# Reshaping a nanobody against a PASTA domain-containing protein

The target is a PASTA domain-containing protein from Natrialbaceae, or possibly one domain of it: MAIPGYDSSNVAEYTLEQVGARVAVVAGVVPDAFGLEKSGDEGPVDALGDPVELQAVDDLKAVEAVEITLVYDPSRLPPGASPTDVAVAVDTDKGWEPLESTVDLEETTVTALLNDRPPGSTVVAGYDDRDDESDETSA

The starting binder is a 117-residue nanobody: QVQLVESGGGLVQAGGSLRLSCAASGIRIVFSDMAWYRQDPGKQRALVARINPLGGTDYDDSVKGRFTISRDNAKNTVHLQMNSLKPEDTAVYYCNADDFIENRDYWGQGTQVTVSS

Residues are numbered sequentially along each chain, not by an antibody scheme. The site spans target strands, where hydrophobic V11, A24, V26, A65 and L113 lie among acidic E13, E64 and E67, and an N-terminal loop carrying Y6. The nanobody meets it mainly through its loops CDR1, CDR2 and CDR3.

All structures and binding outcomes here are computational estimates, and none has been measured. Each trial modifies the current lead, the best design so far, and is compared with it.

## Trial 1: F31S+P53R

In CDR1, F31 rests on target A24, V26, A65, E67 and L113, while P53 in CDR2 touches target V26. Predicted binding by F31S+P53R trails far behind that of the starting design.

No reliable pose emerges. Serine may leave a hydrophobic patch uncovered and arginine may crowd its edge, but their effects cannot be separated. Neither is kept.

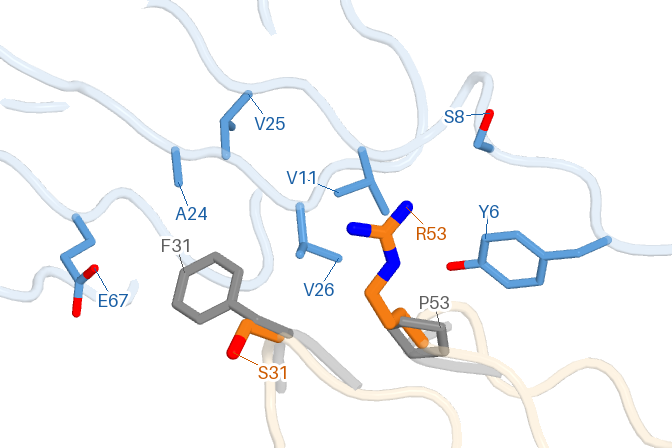
F31S+P53R overlaid on the earlier pose, with old side chains gray, new ones orange, and target residues including A24, V26 and E67 blue. Each close-up shows one of several predicted models, with close polar atoms joined by dashes; the description keeps to bonds found in a majority of the models.

## Trial 2: D98A+F100L

In CDR3, D98 has no steady target contact, and F100 lies against target V11 and E13. Given D98A+F100L, the nanobody is predicted to bind better.

A98 also lacks a steady partner, L100 keeps target V11, and binder I101 now reaches target V11 and E13. Less negative charge could suit this acidic target, or a smaller side chain could let the loop settle. The pair becomes the current lead.

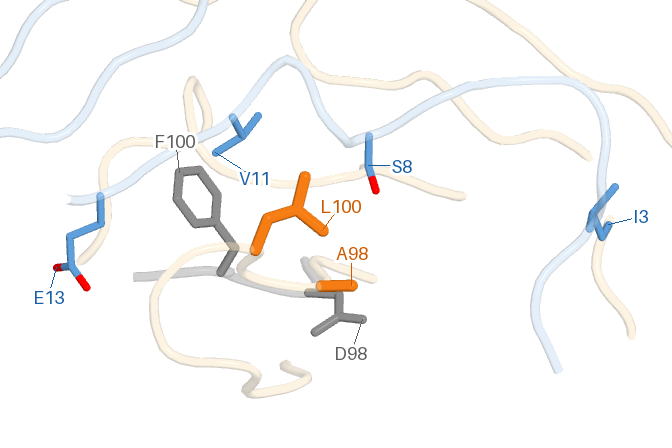
D98A+F100L beside target I3, S8, V11 and E13.

## Trial 3: N52T

N52 in CDR2 leans on target Y6. With N52T, predicted binding stays about the same.

Threonine finds no steady partner, and binder D33 loses a hydrogen bond to target Y6, suggesting that these contacts contribute little. N52 stays.

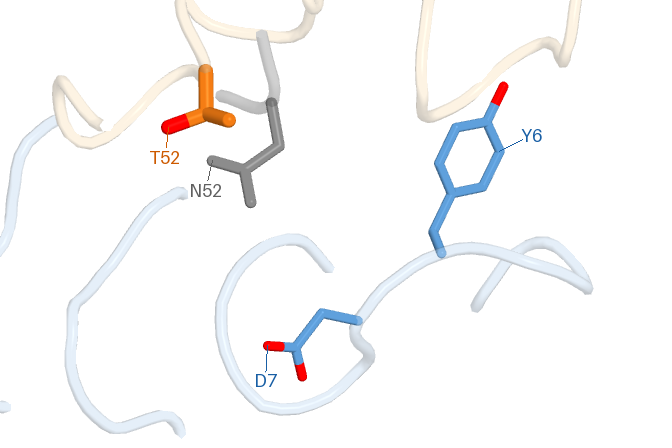
N52T near target Y6 and D7.

## Trial 4: R28H

R28 in CDR1 forms a salt bridge with target E67 in the starting design, but in the current lead it only grazes target L113. Computed binding by R28H surpasses that of the current lead.

Histidine settles against L113. With the salt bridge already gone, a compact ring plausibly suits this hydrophobic neighbor better than a long, flexible, charged chain. H28 is carried forward.

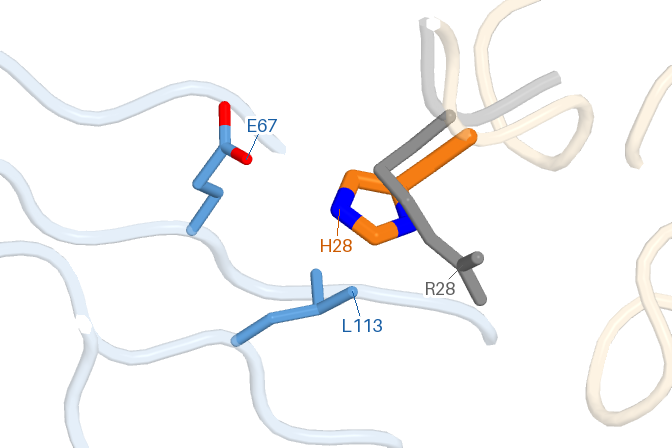
R28H with target E67 and L113.

## Trial 5: N52T+I101S

Binder N52 contacts target Y6, and I101 in CDR3 covers target V11 and E13. With N52T+I101S, the nanobody is expected to bind far worse.

S101 only skims target E13, R22 and A24, while binder T52 and L54 gain hydrogen bonds to target N10, the latter through backbone. Since N52T alone changes little in the earlier lead, losing isoleucine's hydrophobic bulk is the likelier cause. Both are dropped.

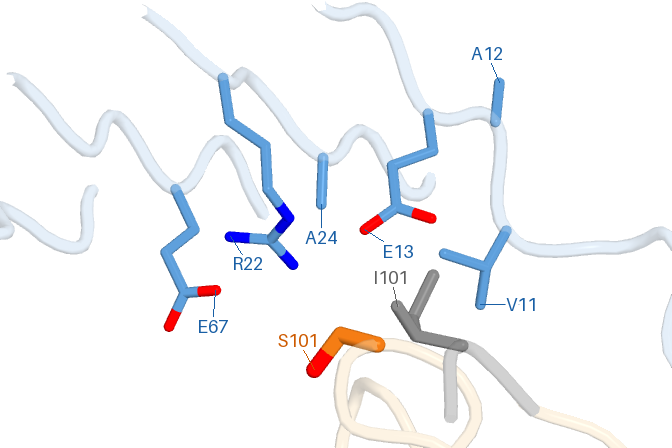
I101S among target V11, E13, R22 and A24.

## Trial 6: I101F

Here binder I101, lying against target V11 and E13, becomes aromatic. For I101F, modelled binding is essentially unchanged.

The ring keeps those partners and adds target A12 and A24, and binder framework residue N73 gains a hydrogen bond to target E64. Isoleucine may already bury the surface that matters, and it stays.

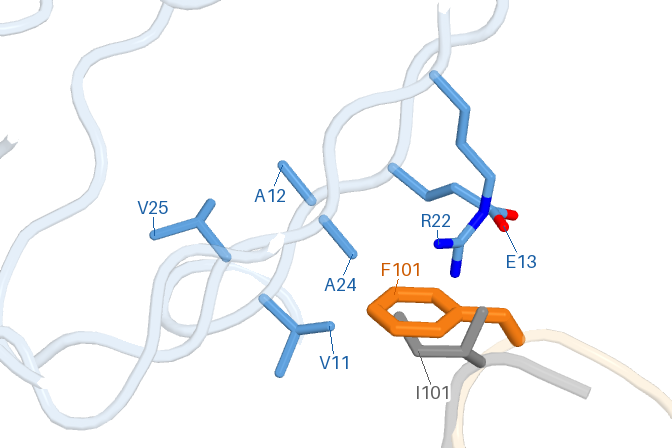
I101F beside target V11, A12, E13 and A24.

## Trial 7: D33Y

D33 in CDR1 lightly brushes target I3 and Y6. Predicted binding by D33Y falls short of the current lead's.

Tyrosine presses against target Y6 and hydrogen-bonds to the backbone of target D7, but the pose shifts and binder F31 loses target A65. Accommodating the ring seems to cost more than its contacts return, so D33 remains.

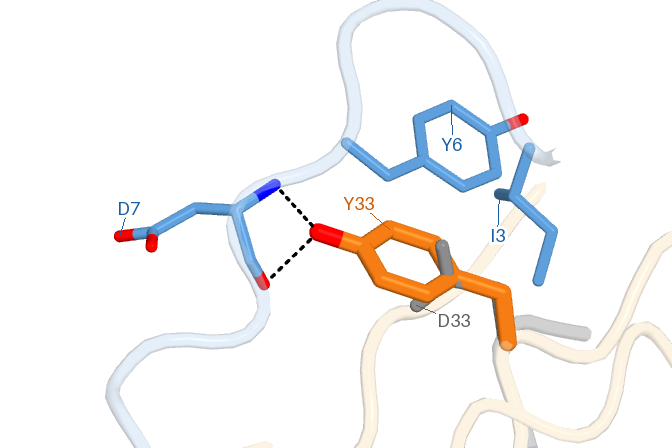
D33Y near target I3, Y6 and D7.

## Trial 8: F31H

Binder F31 spans the target patch of A24, V26, A65, E67 and L113. If given F31H, the nanobody is predicted to bind far worse.

The variant cannot be placed with confidence. Histidine is aromatic, but probably too small and polar for this mostly hydrophobic surface. F31 is retained.

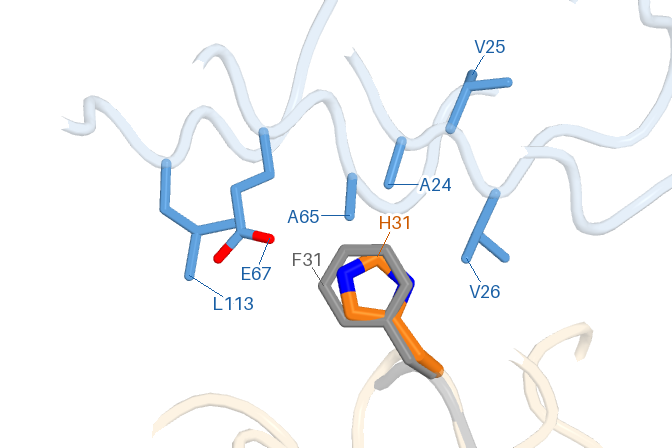
F31H overlaid on the earlier pose, with target A24, V26, A65 and L113.

## Trial 9: L54I+I101F

L54 in CDR2 touches target N10, V26 and A27, and binder I101 touches target V11 and E13. For L54I+I101F, computed binding holds roughly steady.

I54 meets target Y6 and N10 instead, and F101 again adds target A12 and A24. Binder P53 picks up target V26, and binder N73 hydrogen-bonds to target E64. Contacts appear to be traded without net benefit, and the current lead stands.

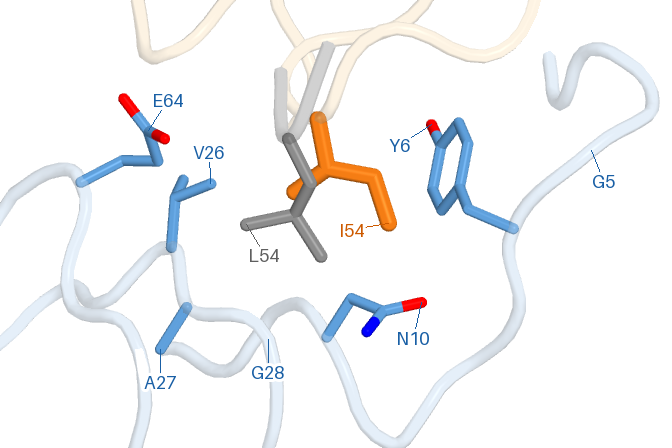
L54I among target Y6, N10, V26 and A27.

## Trial 10: L100V

L100 in CDR3 reaches target Y6 and V11. Modelled binding by L100V trails that of the current lead.

Valine holds V11 but loses Y6. Shorter by a carbon and branched closer to the backbone, it probably lacks the reach to bridge strand and loop. L100 stays.

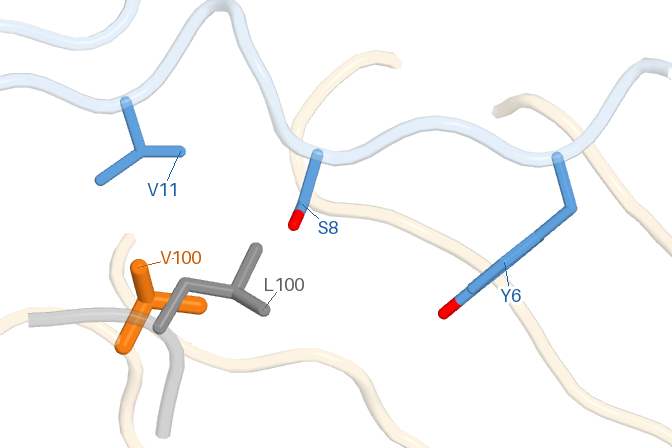
L100V with target Y6, S8 and V11.

## Trial 11: F31L

This substitution puts an aliphatic side chain where binder F31 covers target A24, V26, A65, E67 and L113. With F31L, the nanobody is expected to bind far worse.

No dependable pose results. Hydrophobicity alone is apparently insufficient, and the patch seems to need phenylalanine's broad, flat face. Leucine is discarded.

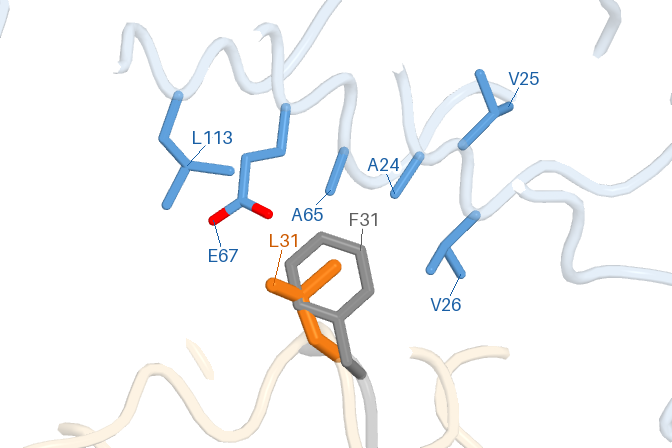
F31L beside target A24, V26, A65 and L113.

## Trial 12: F31K+R50T

Binder F31 occupies that same patch, while R50 in CDR2 rests on target I3. For F31K+R50T, predicted binding deteriorates sharply.

The pose is too uncertain to show new contacts. Lysine's charge probably suits the hydrophobic patch poorly despite nearby target E67, in keeping with the other F31 replacements, though R50T's share is unresolved. The pair is dropped.

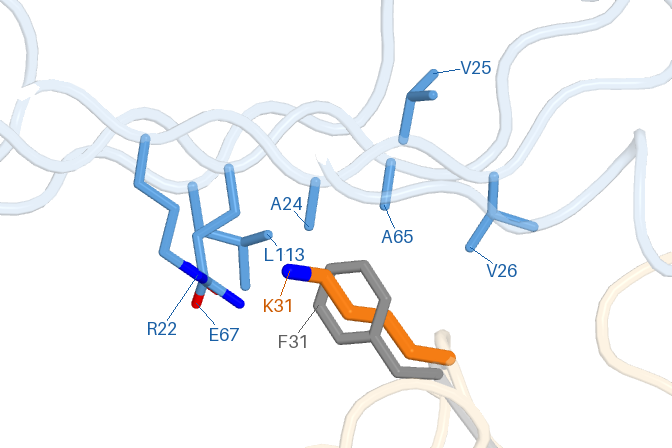
F31K overlaid on the earlier pose, with target V26, A65, E67 and L113.

## Trial 13: R50T+L54I

Within CDR2, R50 contacts target I3, and L54 contacts target N10, V26 and A27. Predicted binding by R50T+L54I exceeds that of the current lead.

T50 merely brushes target M1, A2 and P4, and I54 keeps only target N10. The gains lie elsewhere: binder D33 meets target P4 and hydrogen-bonds to the backbone of target G5, while binder framework residue L47 reaches target M1. Removing the long arginine may make room for the target's N-terminus, although neither substitution is tested alone. Both are carried forward.

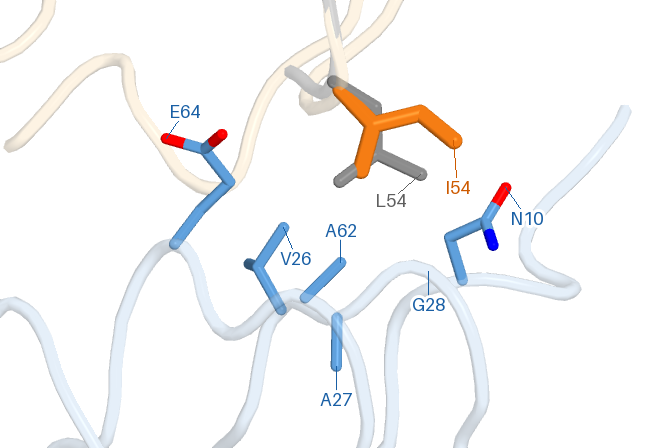
L54I near target N10, V26 and A27.

## Trial 14: T50R+L100F

These substitutions restore starting residues. Binder T50 grazes target M1, A2 and P4, and binder L100 nestles against target G5, S8 and V11. Given T50R+L100F, the nanobody is predicted to bind far worse.

R50 just reaches target I3, and F100 retains only target V11. The pose shifts: binder D33 trades target P4 and G5 for Y6, binder L47 loses target P4, and binder P53 gains target V26. Added bulk at either or both positions may dislodge the target's N-terminal loop. Neither is kept.

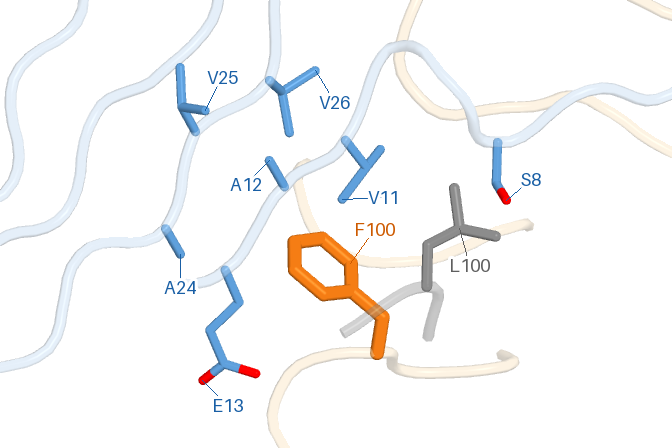
L100F beside target S8, V11 and E13.

## Trial 15: P53L+D58N

In CDR2, P53 makes glancing contact with target V11, V26 and E64, while D58 lies against target M1 and A2 and hydrogen-bonds to the latter's backbone. For P53L+D58N, computed binding deteriorates greatly.

There is no trustworthy pose to explain why. Proline may shape the loop, or aspartate's charge may help hold the target's N-terminus. The current lead stands.

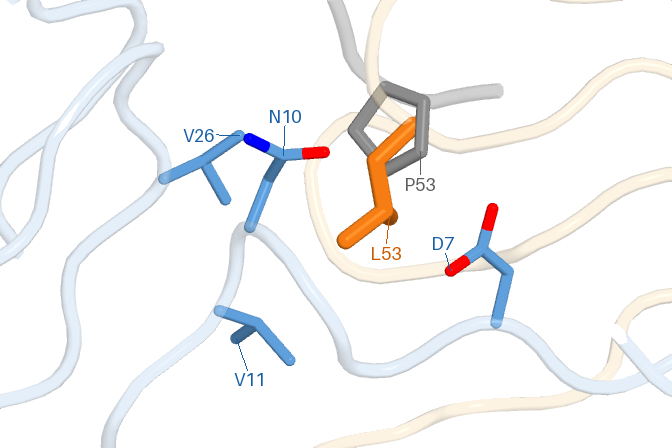
P53L with target D7, N10, V11 and V26.

## The resulting design

The best design overall carries R28H+R50T+L54I+D98A+F100L: QVQLVESGGGLVQAGGSLRLSCAASGIHIVFSDMAWYRQDPGKQRALVATINPIGGTDYDDSVKGRFTISRDNAKNTVHLQMNSLKPEDTAVYYCNAADLIENRDYWGQGTQVTVSS

Its interface is confidently modelled, and it is predicted to bind far better than the starting nanobody.

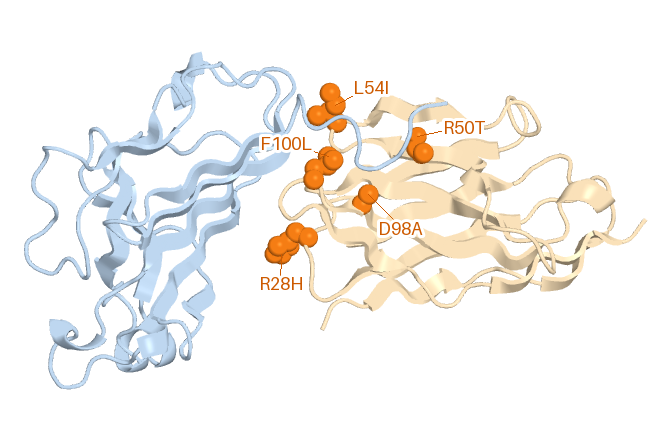
The final complex, with target pale blue, binder pale orange, and side chains that differ from the start as orange spheres.

## What this target wants from a binder

The predictions most clearly favor phenylalanine at binder position 31, covering the target patch around V26 and A65, flanked by binder V30 and a compact H28 against target L113. Around target V11, they favor hydrophobic side chains with enough reach: leucine at binder position 100, and isoleucine or phenylalanine at 101.

They also favor room for the target's N-terminal loop. With the paired T50 and I54 in place, binder D33, A35, L47 and A98 surround target P4, while binder D33 and D58 hydrogen-bond to the loop's backbone.

The predictions argue against replacing F31, shortening L100 to valine or putting tyrosine at 33. On evidence from paired substitutions only, they also disfavor serine at 101, restoring bulk at 50 and 100, and disturbing P53 or D58. Extra contacts alone do not ensure better predicted binding, especially when the pose shifts to make them.